Designing an antibody Fv against a Neolewinella LytTR family regulator

The starting design is an antibody Fv that has no well-defined modelled position on its target, a LytTR family transcriptional regulator from Neolewinella (possibly a single domain of it). Nothing here has been assayed: every structure and every effect on binding is a model's prediction.

Target: MAFQSGQLTITSDPRSPDPRRDRIYVHYKKRMTRIMTSEIRYVEANRAYCHLVTTDGREFTLSLSLGALERQLPQGNIIRIHRSYLANVLHIDGIGDKALRTGKKTLPLSRNCREELFRRIRVIGKG

Starting design: VH: QVQLVQSGAEVKKPGASVKVSCKASGYDFVDYGVSWVRQAPGQGIEWMGWILRRFGVPNYAQKVQGRVTMTTDRSTSTAYMDLRSLRSDDTAVYYCARTVFHPAADDDDSFGMDVWGQGTTVTVSS VL: DVVMTQSPLSLPVTLGQPASISCRSSQSVVDDDGVTLLNWFQQRPGQSPRRLIYKASDRASGVPDRFSGSGSGTDFTLKISRVEAEDVGFYYCMQMLGNTDTFGGGTKVEIK

Here is the predicted structure of the unmutated complex.
């Protein structure tokens, strides 16, 4: 399904893939390109542009604000970690006081975003 | 200390081009953008555009779209603004300004043009 | 395009007295995160602009506390609580919502 008309609603078993939840389509090089949400590592914003980076190193520049992108992303594991960043919780490798690591990249982590991040993960030894 | 040092004054004829340089020091050049503005004699400040080093995508004001090219050279930490097909109404002082895109954490980081070059006077006359 | 309108165009003030400069935008300059993208700059005679205020009300480092910014949405004010001789010059507001920046027309502050 490569078109944006998007009026087809697919109801599925909760255990089955849901294409409205597990993927997005972005305009890239005059084409609609599929990105699986599990492939998204992080998003970096600058003004009204977003730079989306995948786990396999693909990069996409999208002409919208981070807030607008955040509202369009499926509910799931991609969360706000800083006013200029979203991160996929599935790909966070380490969490420090004011930063987190995802692959080779270190991203800032704002204090306001720490609580939501910690609700999404299991930490051993926090009783 | 953060500094932006611009190239010297230029006198040009209509139809020529000018390339103004803006050399940065005292910070990691790739982490910030550069904005360009100009100020005609006796006039206010007019935005010309900005370039985001990380995204590599310039964005230009409509009035100069098609006549301007903004670039950077990471190896010299220098931004350039090239304005072509000059007219007499391009006579102005041209400024570069560091633009804050990625404020550190939650402290007093800001958005906008926080450090400015000294200006470059470009005069276009017959 | 967002139009920024400043008033007054010229503001003669007496040393030690307060001054107030208005800036109005043609639309809200608040981003999706609720941050107001409104800056104020000072340009002394013969000098480059200098940032005074960002986010409408946050004072930039090294700016005296006699400068303050306020306002929301579309209406903004720069105040100087006690004008000093060094405050002579032009003052500009600027919005940076989206991918374009727009300056106000400027306000000249001069000593009576």
């Amino acid at each position: 399904m490569a078109f944006q008309s998007g009026q087809l609603t697919i109801t599925s078993d909760p255990r089955s893939p849901d294409p409205r939840r597990d993927r997005i389509y972005v305009h890239y090089k005059k084409r609609m390109t599929r990105i699986m949400t599990s492939e998204i590592r992080y998003v970096e914003a600058n003004r009204a542009y977003c730079h989306l980076v995948t786990t396999d190193g693909r990069e996409f520049t999208l002409s919208l604000s981070l807030g607008a992108l955040e509202r369009q992303l499926p509910q799931g594991n991609i969360i706000r970690i800083h006013r200029s960043y979203l991160a996929n919780v599935l790909h966070i490798d380490g969490i420090g006081d004011k930063a987190l690591r995802t692959g080779k990249k270190t991203l800032p982590l704002s204090r306001n975003c720490r609580e939501e991040l910690f609700r999404r993960i299991r930490v051993i030894g926090k009783g | 200390q953060v500094q932006l040092v611009q190239s010297g004054a230029e006198v040009k004829k209509p139809g020529a081009s000018v390339k103004v340089s803006c050399k940065a020091s005292g910070y990691d050049f790739v982490d910030y953008g550069v904005s360009w503005v100009r100020q005609a004699p006796g006039q206010g400040i007019e935005w010309m555009g900005w370039i985001l080093r990380r995204f590599g995508v310039p964005n230009y004001a409509q009035k100069v779209q098609g006549r301007v090219t903004m670039t950077t050279d990471r190896s010299t930490s220098t931004a350039y603004m090239d304005l072509r097909s000059l007219r007499s109404d391009d006579t102005a002082v041209y400024y570069c300004a560091r633009t804050v895109f990625h404020p550190a954490a939650d402290d007093d980081d800001s958005f906008g043009m926080d450090v400015w070059g000294q200006g470059t006077t470009v005069t276009v006359s017959s | 395009d967002v139009v920024m309108t400043q008033s007054p165009l010229s503001l003669p003030v007496t040393l030690g007295q307060p001054a107030s400069i208005s800036c109005r935008s043609s639309q809200s300059v608040v981003d999706d995160d609720g941050v107001t993208l409104l800056n104020w700059f000072q340009q002394r005679p013969g000098q480059s602009p200098r940032r005074l205020i960002y986010k409408a009300s946050d004072r930039a480092s090294g700016v005296p506390d006699r400068f303050s910014g306020s306002g929301s949405g579309t209406d903004f004010t720069l105040k100087i609580s006690r004008v000093e001789a060094e405050d002579v010059g032009f003052y500009y507001c600027m919005q940076m919502l989206g991918n374009t920046d727009t300056f106000g027309g400027g306000t000249k502050v001069e000593i009576k």

Heavy-chain residues carry the prefix H:, light-chain residues L:, and target residues none. Numbering runs sequentially along each chain. Each design is made from the best one so far, the incumbent, and compared with it.

For the variant with H:G33E and L:V35L, the predicted strength of binding grows. The Fv now settles into a definite position. In CDR-H1, H:E33 hydrogen-bonds to N46 and lies against R47, forming a salt bridge with it, while L:L35 in CDR-L1 rests on R83. A carboxylate suits neighbouring amide and guanidinium groups, though this design cannot divide the credit between the mutations. Both enter the incumbent.

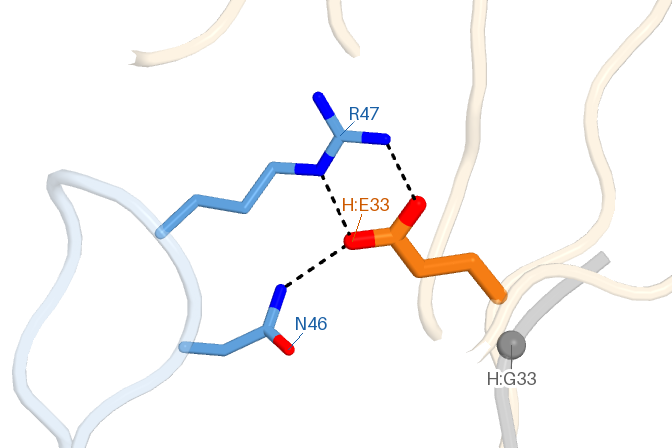
H:G33E beside N46 and R47, with the old side chain in gray, the new one in orange and target residues in blue. Here and below, any dashes link polar atoms that lie close in one sampled model; the discussion ignores those that don't recur across predictions.

Consider H:E33W with H:F101Y, a pair predicted to worsen binding greatly. Tryptophan removes the charge that paired with R47, and tyrosine adds a hydroxyl to a CDR-H3 ring that only grazed N46, R47 and R83. The Fv no longer has a reliable placement. The lost salt bridge is a plausible cause, although added bulk at either position could contribute.

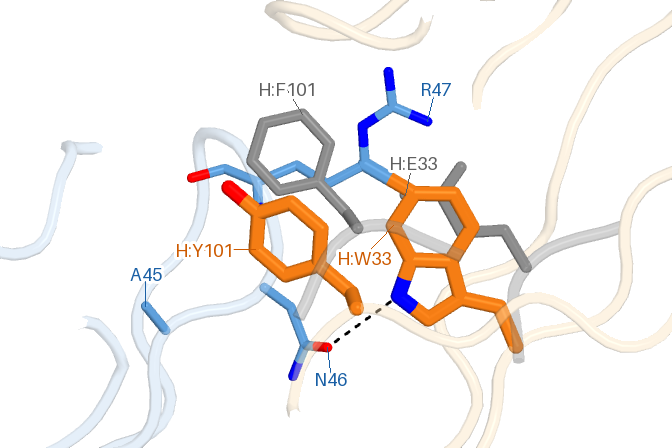
H:F101Y and H:E33W with A45, N46 and R47.

The design with H:T99W and L:D31Q behaves in the model as a severely compromised binder. H:T99 in CDR-H3 made slight contact with R47, and L:D31 in CDR-L1 formed a salt bridge with R83. No dependable pose remains. Tryptophan may crowd the space near R47, and neutral glutamine cannot replace an ion pair.

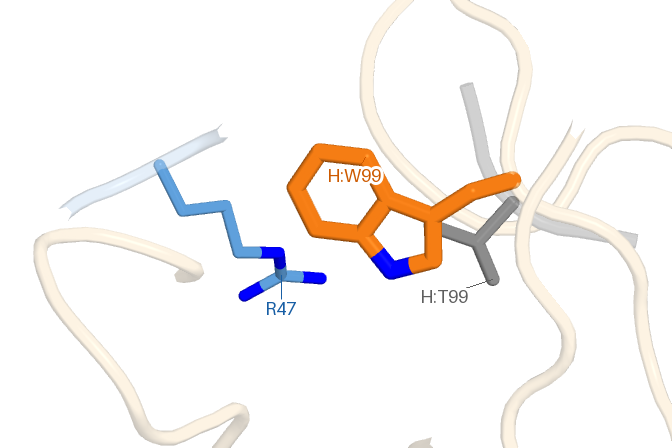
H:T99W near R47, with the variant laid onto the earlier design's pose.

Predicted affinity after H:F111Y and L:G98K stands below that of the incumbent. H:F111 in CDR-H3 lay against R83, and L:G98 in CDR-L3 hydrogen-bonded to R47 through its backbone. The variant's position is uncertain. A lysine may be unwelcome near an arginine, but the extra hydroxyl on the ring could also be responsible.

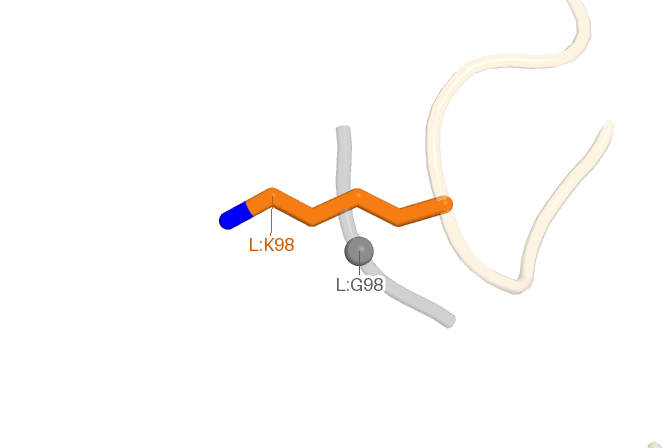
L:G98K, with no target residue close enough to be drawn.

When it comes to H:F111Y with L:D32S, modelled binding gets much worse. The ring that met R83 again gains a hydroxyl, while CDR-L1 loses an aspartate that brushed S65 and R71, and the pose is unresolved. Both designs containing H:Y111 fare poorly, which casts suspicion on the tyrosine without isolating it. Losing negative charge near R71 may also matter.

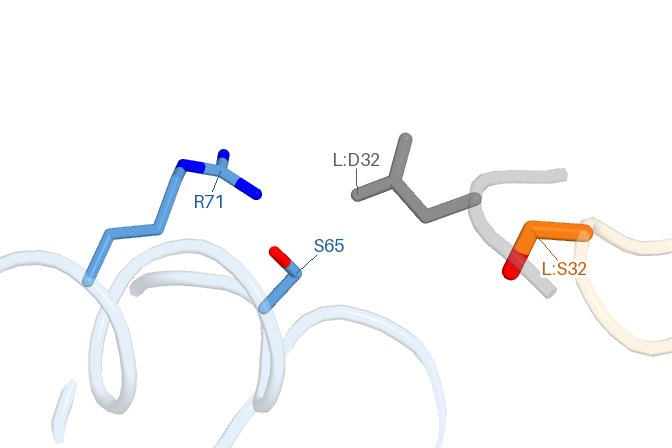
L:D32S with S65 and R71.

Here is what H:R54Y and H:F55I do to this binder: they sharply lower its predicted affinity. In CDR-H2, H:R54 sat near the like-charged K105, so replacing it might seem helpful. H:F55, however, spread across E44, A45, N46, Y49 and H51, with a backbone hydrogen bond to T61. The variant finds no settled position, perhaps because branched isoleucine cannot cover these strand residues as a flat ring does.

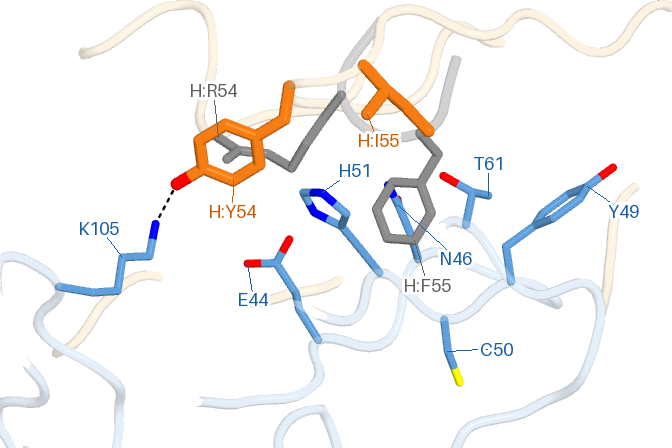
H:F55I and H:R54Y with E44, N46, Y49, C50, H51, T61 and K105.

For the variant with H:L52E and L:N99S, the expected strength of binding shrinks greatly. H:L52 in CDR-H2 rested on N46. L:N99 in CDR-L3 hydrogen-bonded to the backbone of A48 and nestled against A48 and Y49. The model can no longer place the Fv with confidence. Glutamate puts a charge where a nonpolar side chain fitted, and serine may be too short to reach the target's backbone.

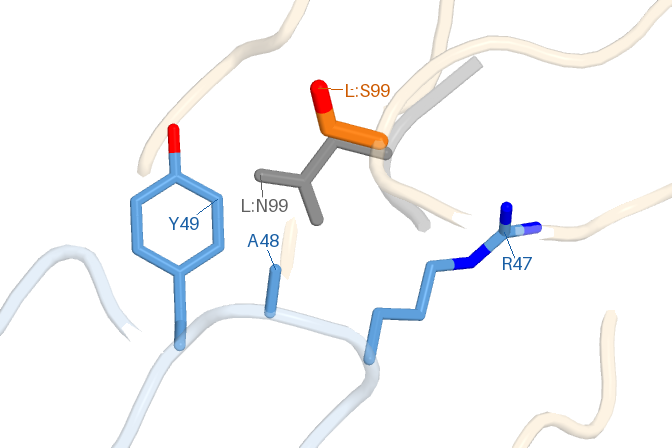
L:N99S with R47, A48 and Y49, the variant laid onto the earlier design's pose.

Consider H:N59Y with L:T100L, which tends to worsen computed binding. H:N59 in CDR-H2 both touched Y49 and hydrogen-bonded to it, whereas L:T100 in CDR-L3 only skimmed R47. No clear pose emerges. A bulky tyrosine probably cannot reproduce the short amide's bond, though the leucine may share the blame.

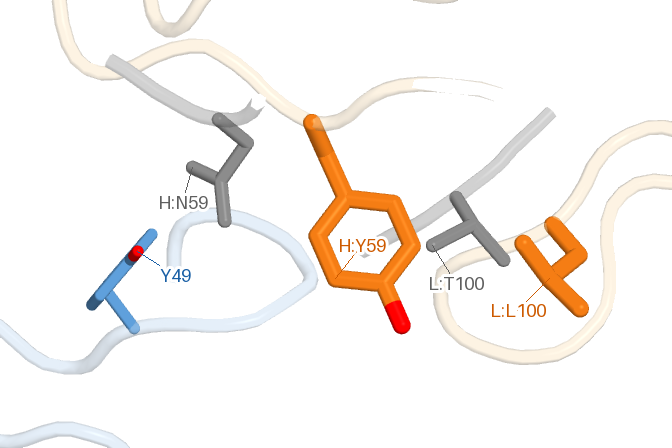
H:N59Y and L:T100L with Y49.

Variant H:H102G behaves as a compromised binder in the prediction. This CDR-H3 histidine hydrogen-bonded to the backbone of A45 and to S84, and also leaned on S84. Without it the placement becomes uncertain. The single mutation shows that the residue matters, presumably because it links two parts of the site, although glycine may also loosen the loop.

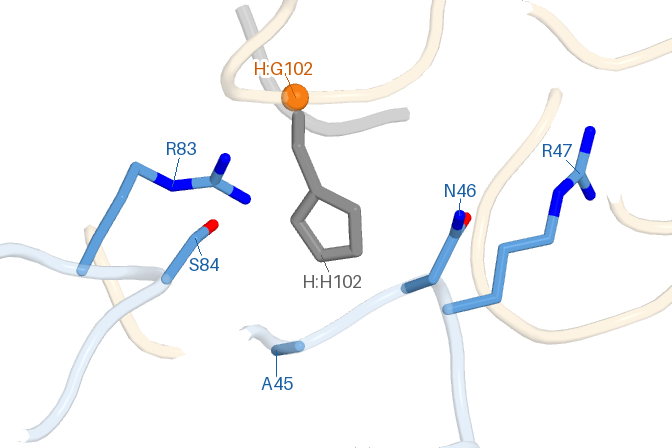
H:H102G with A45, N46, R47, R83 and S84.

Predicted affinity after L:N99L stands far below that of the incumbent, and the Fv loses its defined pose. Leucine is about the size of asparagine, but its side chain cannot hydrogen-bond to the backbone of A48. Taken with the earlier serine design, this suggests that the position needs both the polarity and the reach of an amide.

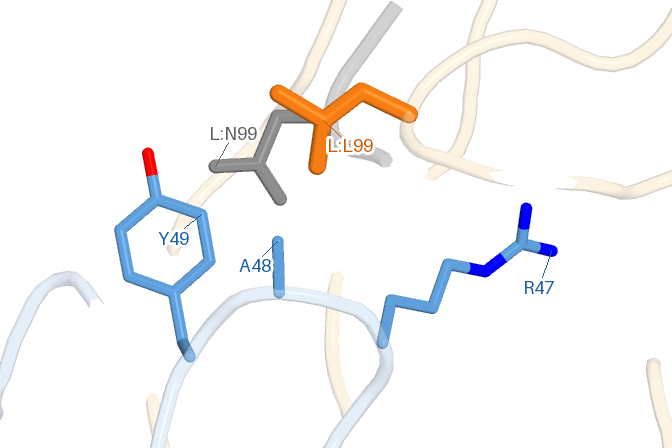
L:N99L with R47, A48 and Y49.

When it comes to L:G98E with L:T100Q, modelled binding gets worse. L:E98 keeps the backbone hydrogen bond to R47 but gains no salt bridge, and L:Q100 gives up threonine's light touch on R47. These small changes do not explain the result well. They do show that an acid placed near R47 need not pair with it.

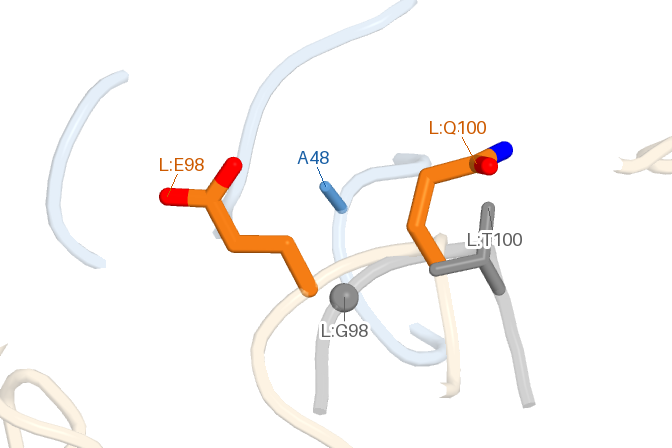
L:G98E and L:T100Q with A48.

Here is what H:F101A does to this binder: it raises predicted affinity. The phenylalanine made only glancing contact with N46, R47 and R83, whereas alanine fits directly against R47. The smaller side chain probably lets CDR-H3 sit closer, a reading consistent with the poor showing of the design that had tyrosine here. H:A101 joins H:E33 and L:L35 in the incumbent.

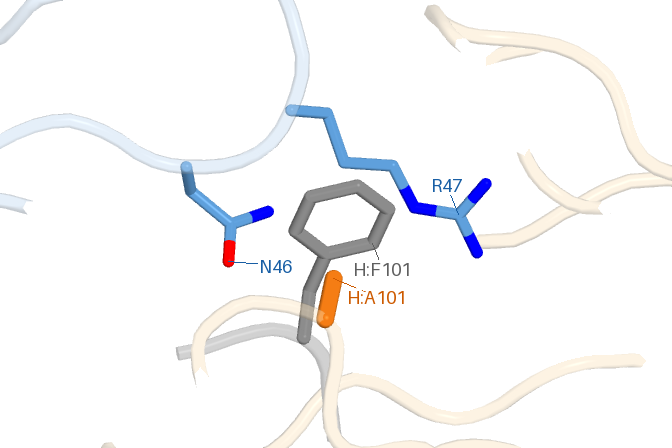
H:F101A with N46 and R47.

For the H:E33G variant, the predicted strength of binding shrinks. Glycine makes none of the glutamate's contacts with N46 and R47, and the Fv shifts. H:L52 now meets R47, while H:A101 touches N46 and forms a backbone-to-backbone hydrogen bond with R47. Meanwhile H:F55 leaves E44 and A45, and H:N59 loses its bond to Y49. This reversion isolates the glutamate's value and suggests that it also holds CDR-H2 in register.

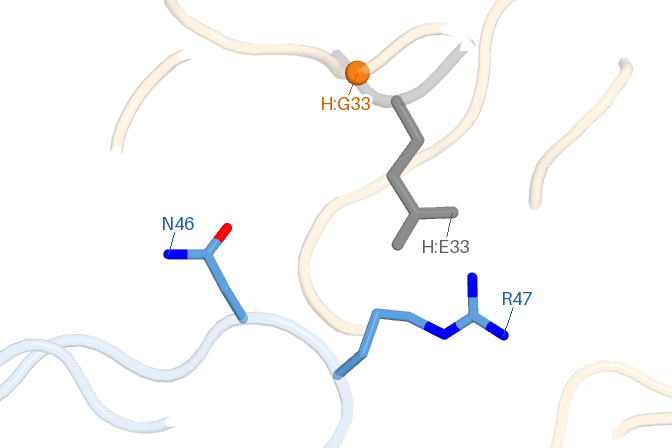
H:E33G with N46 and R47.

Consider H:L52T with H:R54G, a pair expected to worsen binding greatly. H:T52 keeps the contact with N46 and adds one with Y49. In the incumbent, H:R54 forms a salt bridge with E44 despite the nearby K105, and glycine gives this up. H:R53 takes over the pairing with E44 and H:V57 reaches T61, but H:F55 comes away from E44, A45 and N46. The replacement contacts apparently cannot make up for displacing that ring.

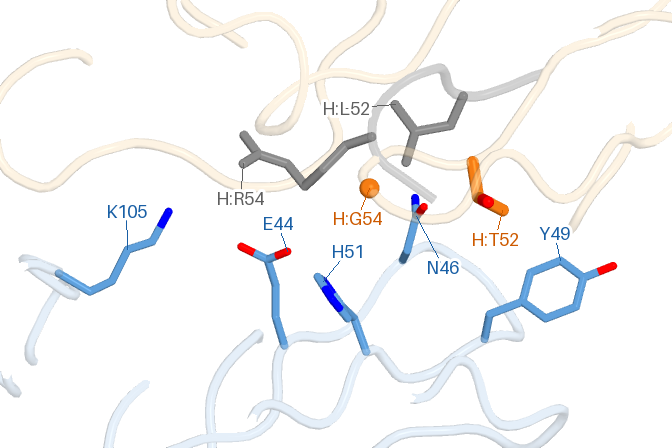
H:L52T and H:R54G with E44, N46, Y49, H51 and K105.

The design with H:P58K and H:A105D behaves in the model as a greatly improved binder. In CDR-H2, the proline had no lasting target contact and the lysine just reaches Y49. In CDR-H3, aspartate grazes H82 much as alanine did. Elsewhere, H:F55 now lies against T61, and L:M96 gains a backbone hydrogen bond to R47. The mutated residues' own contacts do not explain so large a gain. Removing proline may let CDR-H2 settle, and an acid may suit this basic surface, but neither mutation is tested alone. Both are kept.

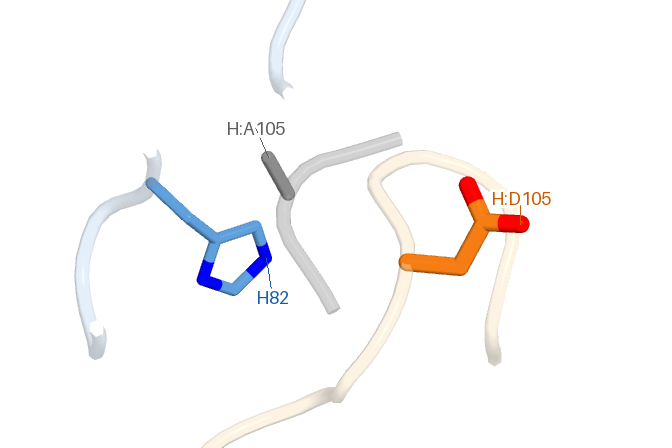
H:A105D near H82, with the old binder laid onto the new pose.

This design is the best overall. It carries H:G33E, H:P58K, H:F101A, H:A105D and L:V35L, has a confidently modelled interface, and is predicted to bind far better than the start.

Final design: VH: QVQLVQSGAEVKKPGASVKVSCKASGYDFVDYEVSWVRQAPGQGIEWMGWILRRFGVKNYAQKVQGRVTMTTDRSTSTAYMDLRSLRSDDTAVYYCARTVAHPADDDDDSFGMDVWGQGTTVTVSS VL: DVVMTQSPLSLPVTLGQPASISCRSSQSVVDDDGLTLLNWFQQRPGQSPRRLIYKASDRASGVPDRFSGSGSGTDFTLKISRVEAEDVGFYYCMQMLGNTDTFGGGTKVEIK

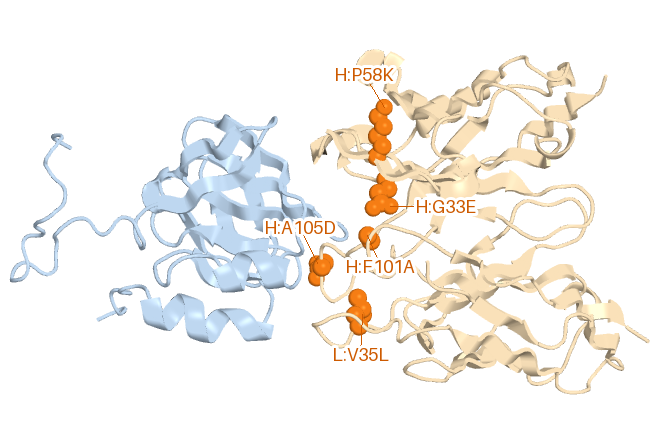
The whole final complex, with the target in pale blue, the binder in pale orange and side chains that differ from the start as orange spheres.

The predictions favor a binder built around R47, in a target loop, and the flanking strand residues N46 and Y49. R47 takes acids at H:E33 and L:D101, packing from H:W50, L:M96 and a small H:A101, and backbone hydrogen bonds from L:M96 and L:G98. The neighbouring surface suits a broad aromatic ring at H:F55, supported by nonpolar H:L52 on N46 and H:V57 on Y49. Short amides at H:N59 and L:N99 bond to Y49 and the backbone of A48. Histidine is favored at H:H102, where it finally packs against N46 and S84. Around the edge, H:A104 bonds to H82 through its backbone, and complementary charges pair H:R54 with E44, H:D107 with K98 and L:D33 with R80.

The predictions argue against removing the acid at H:E33, stripping the side chain from H:H102, making L:N99 nonpolar or keeping a large ring at H:101. Less directly, since the evidence comes from paired mutations, they discourage disturbing H:F55 and its neighbours, neutralizing the CDR-L1 aspartates or adding bulk around R47.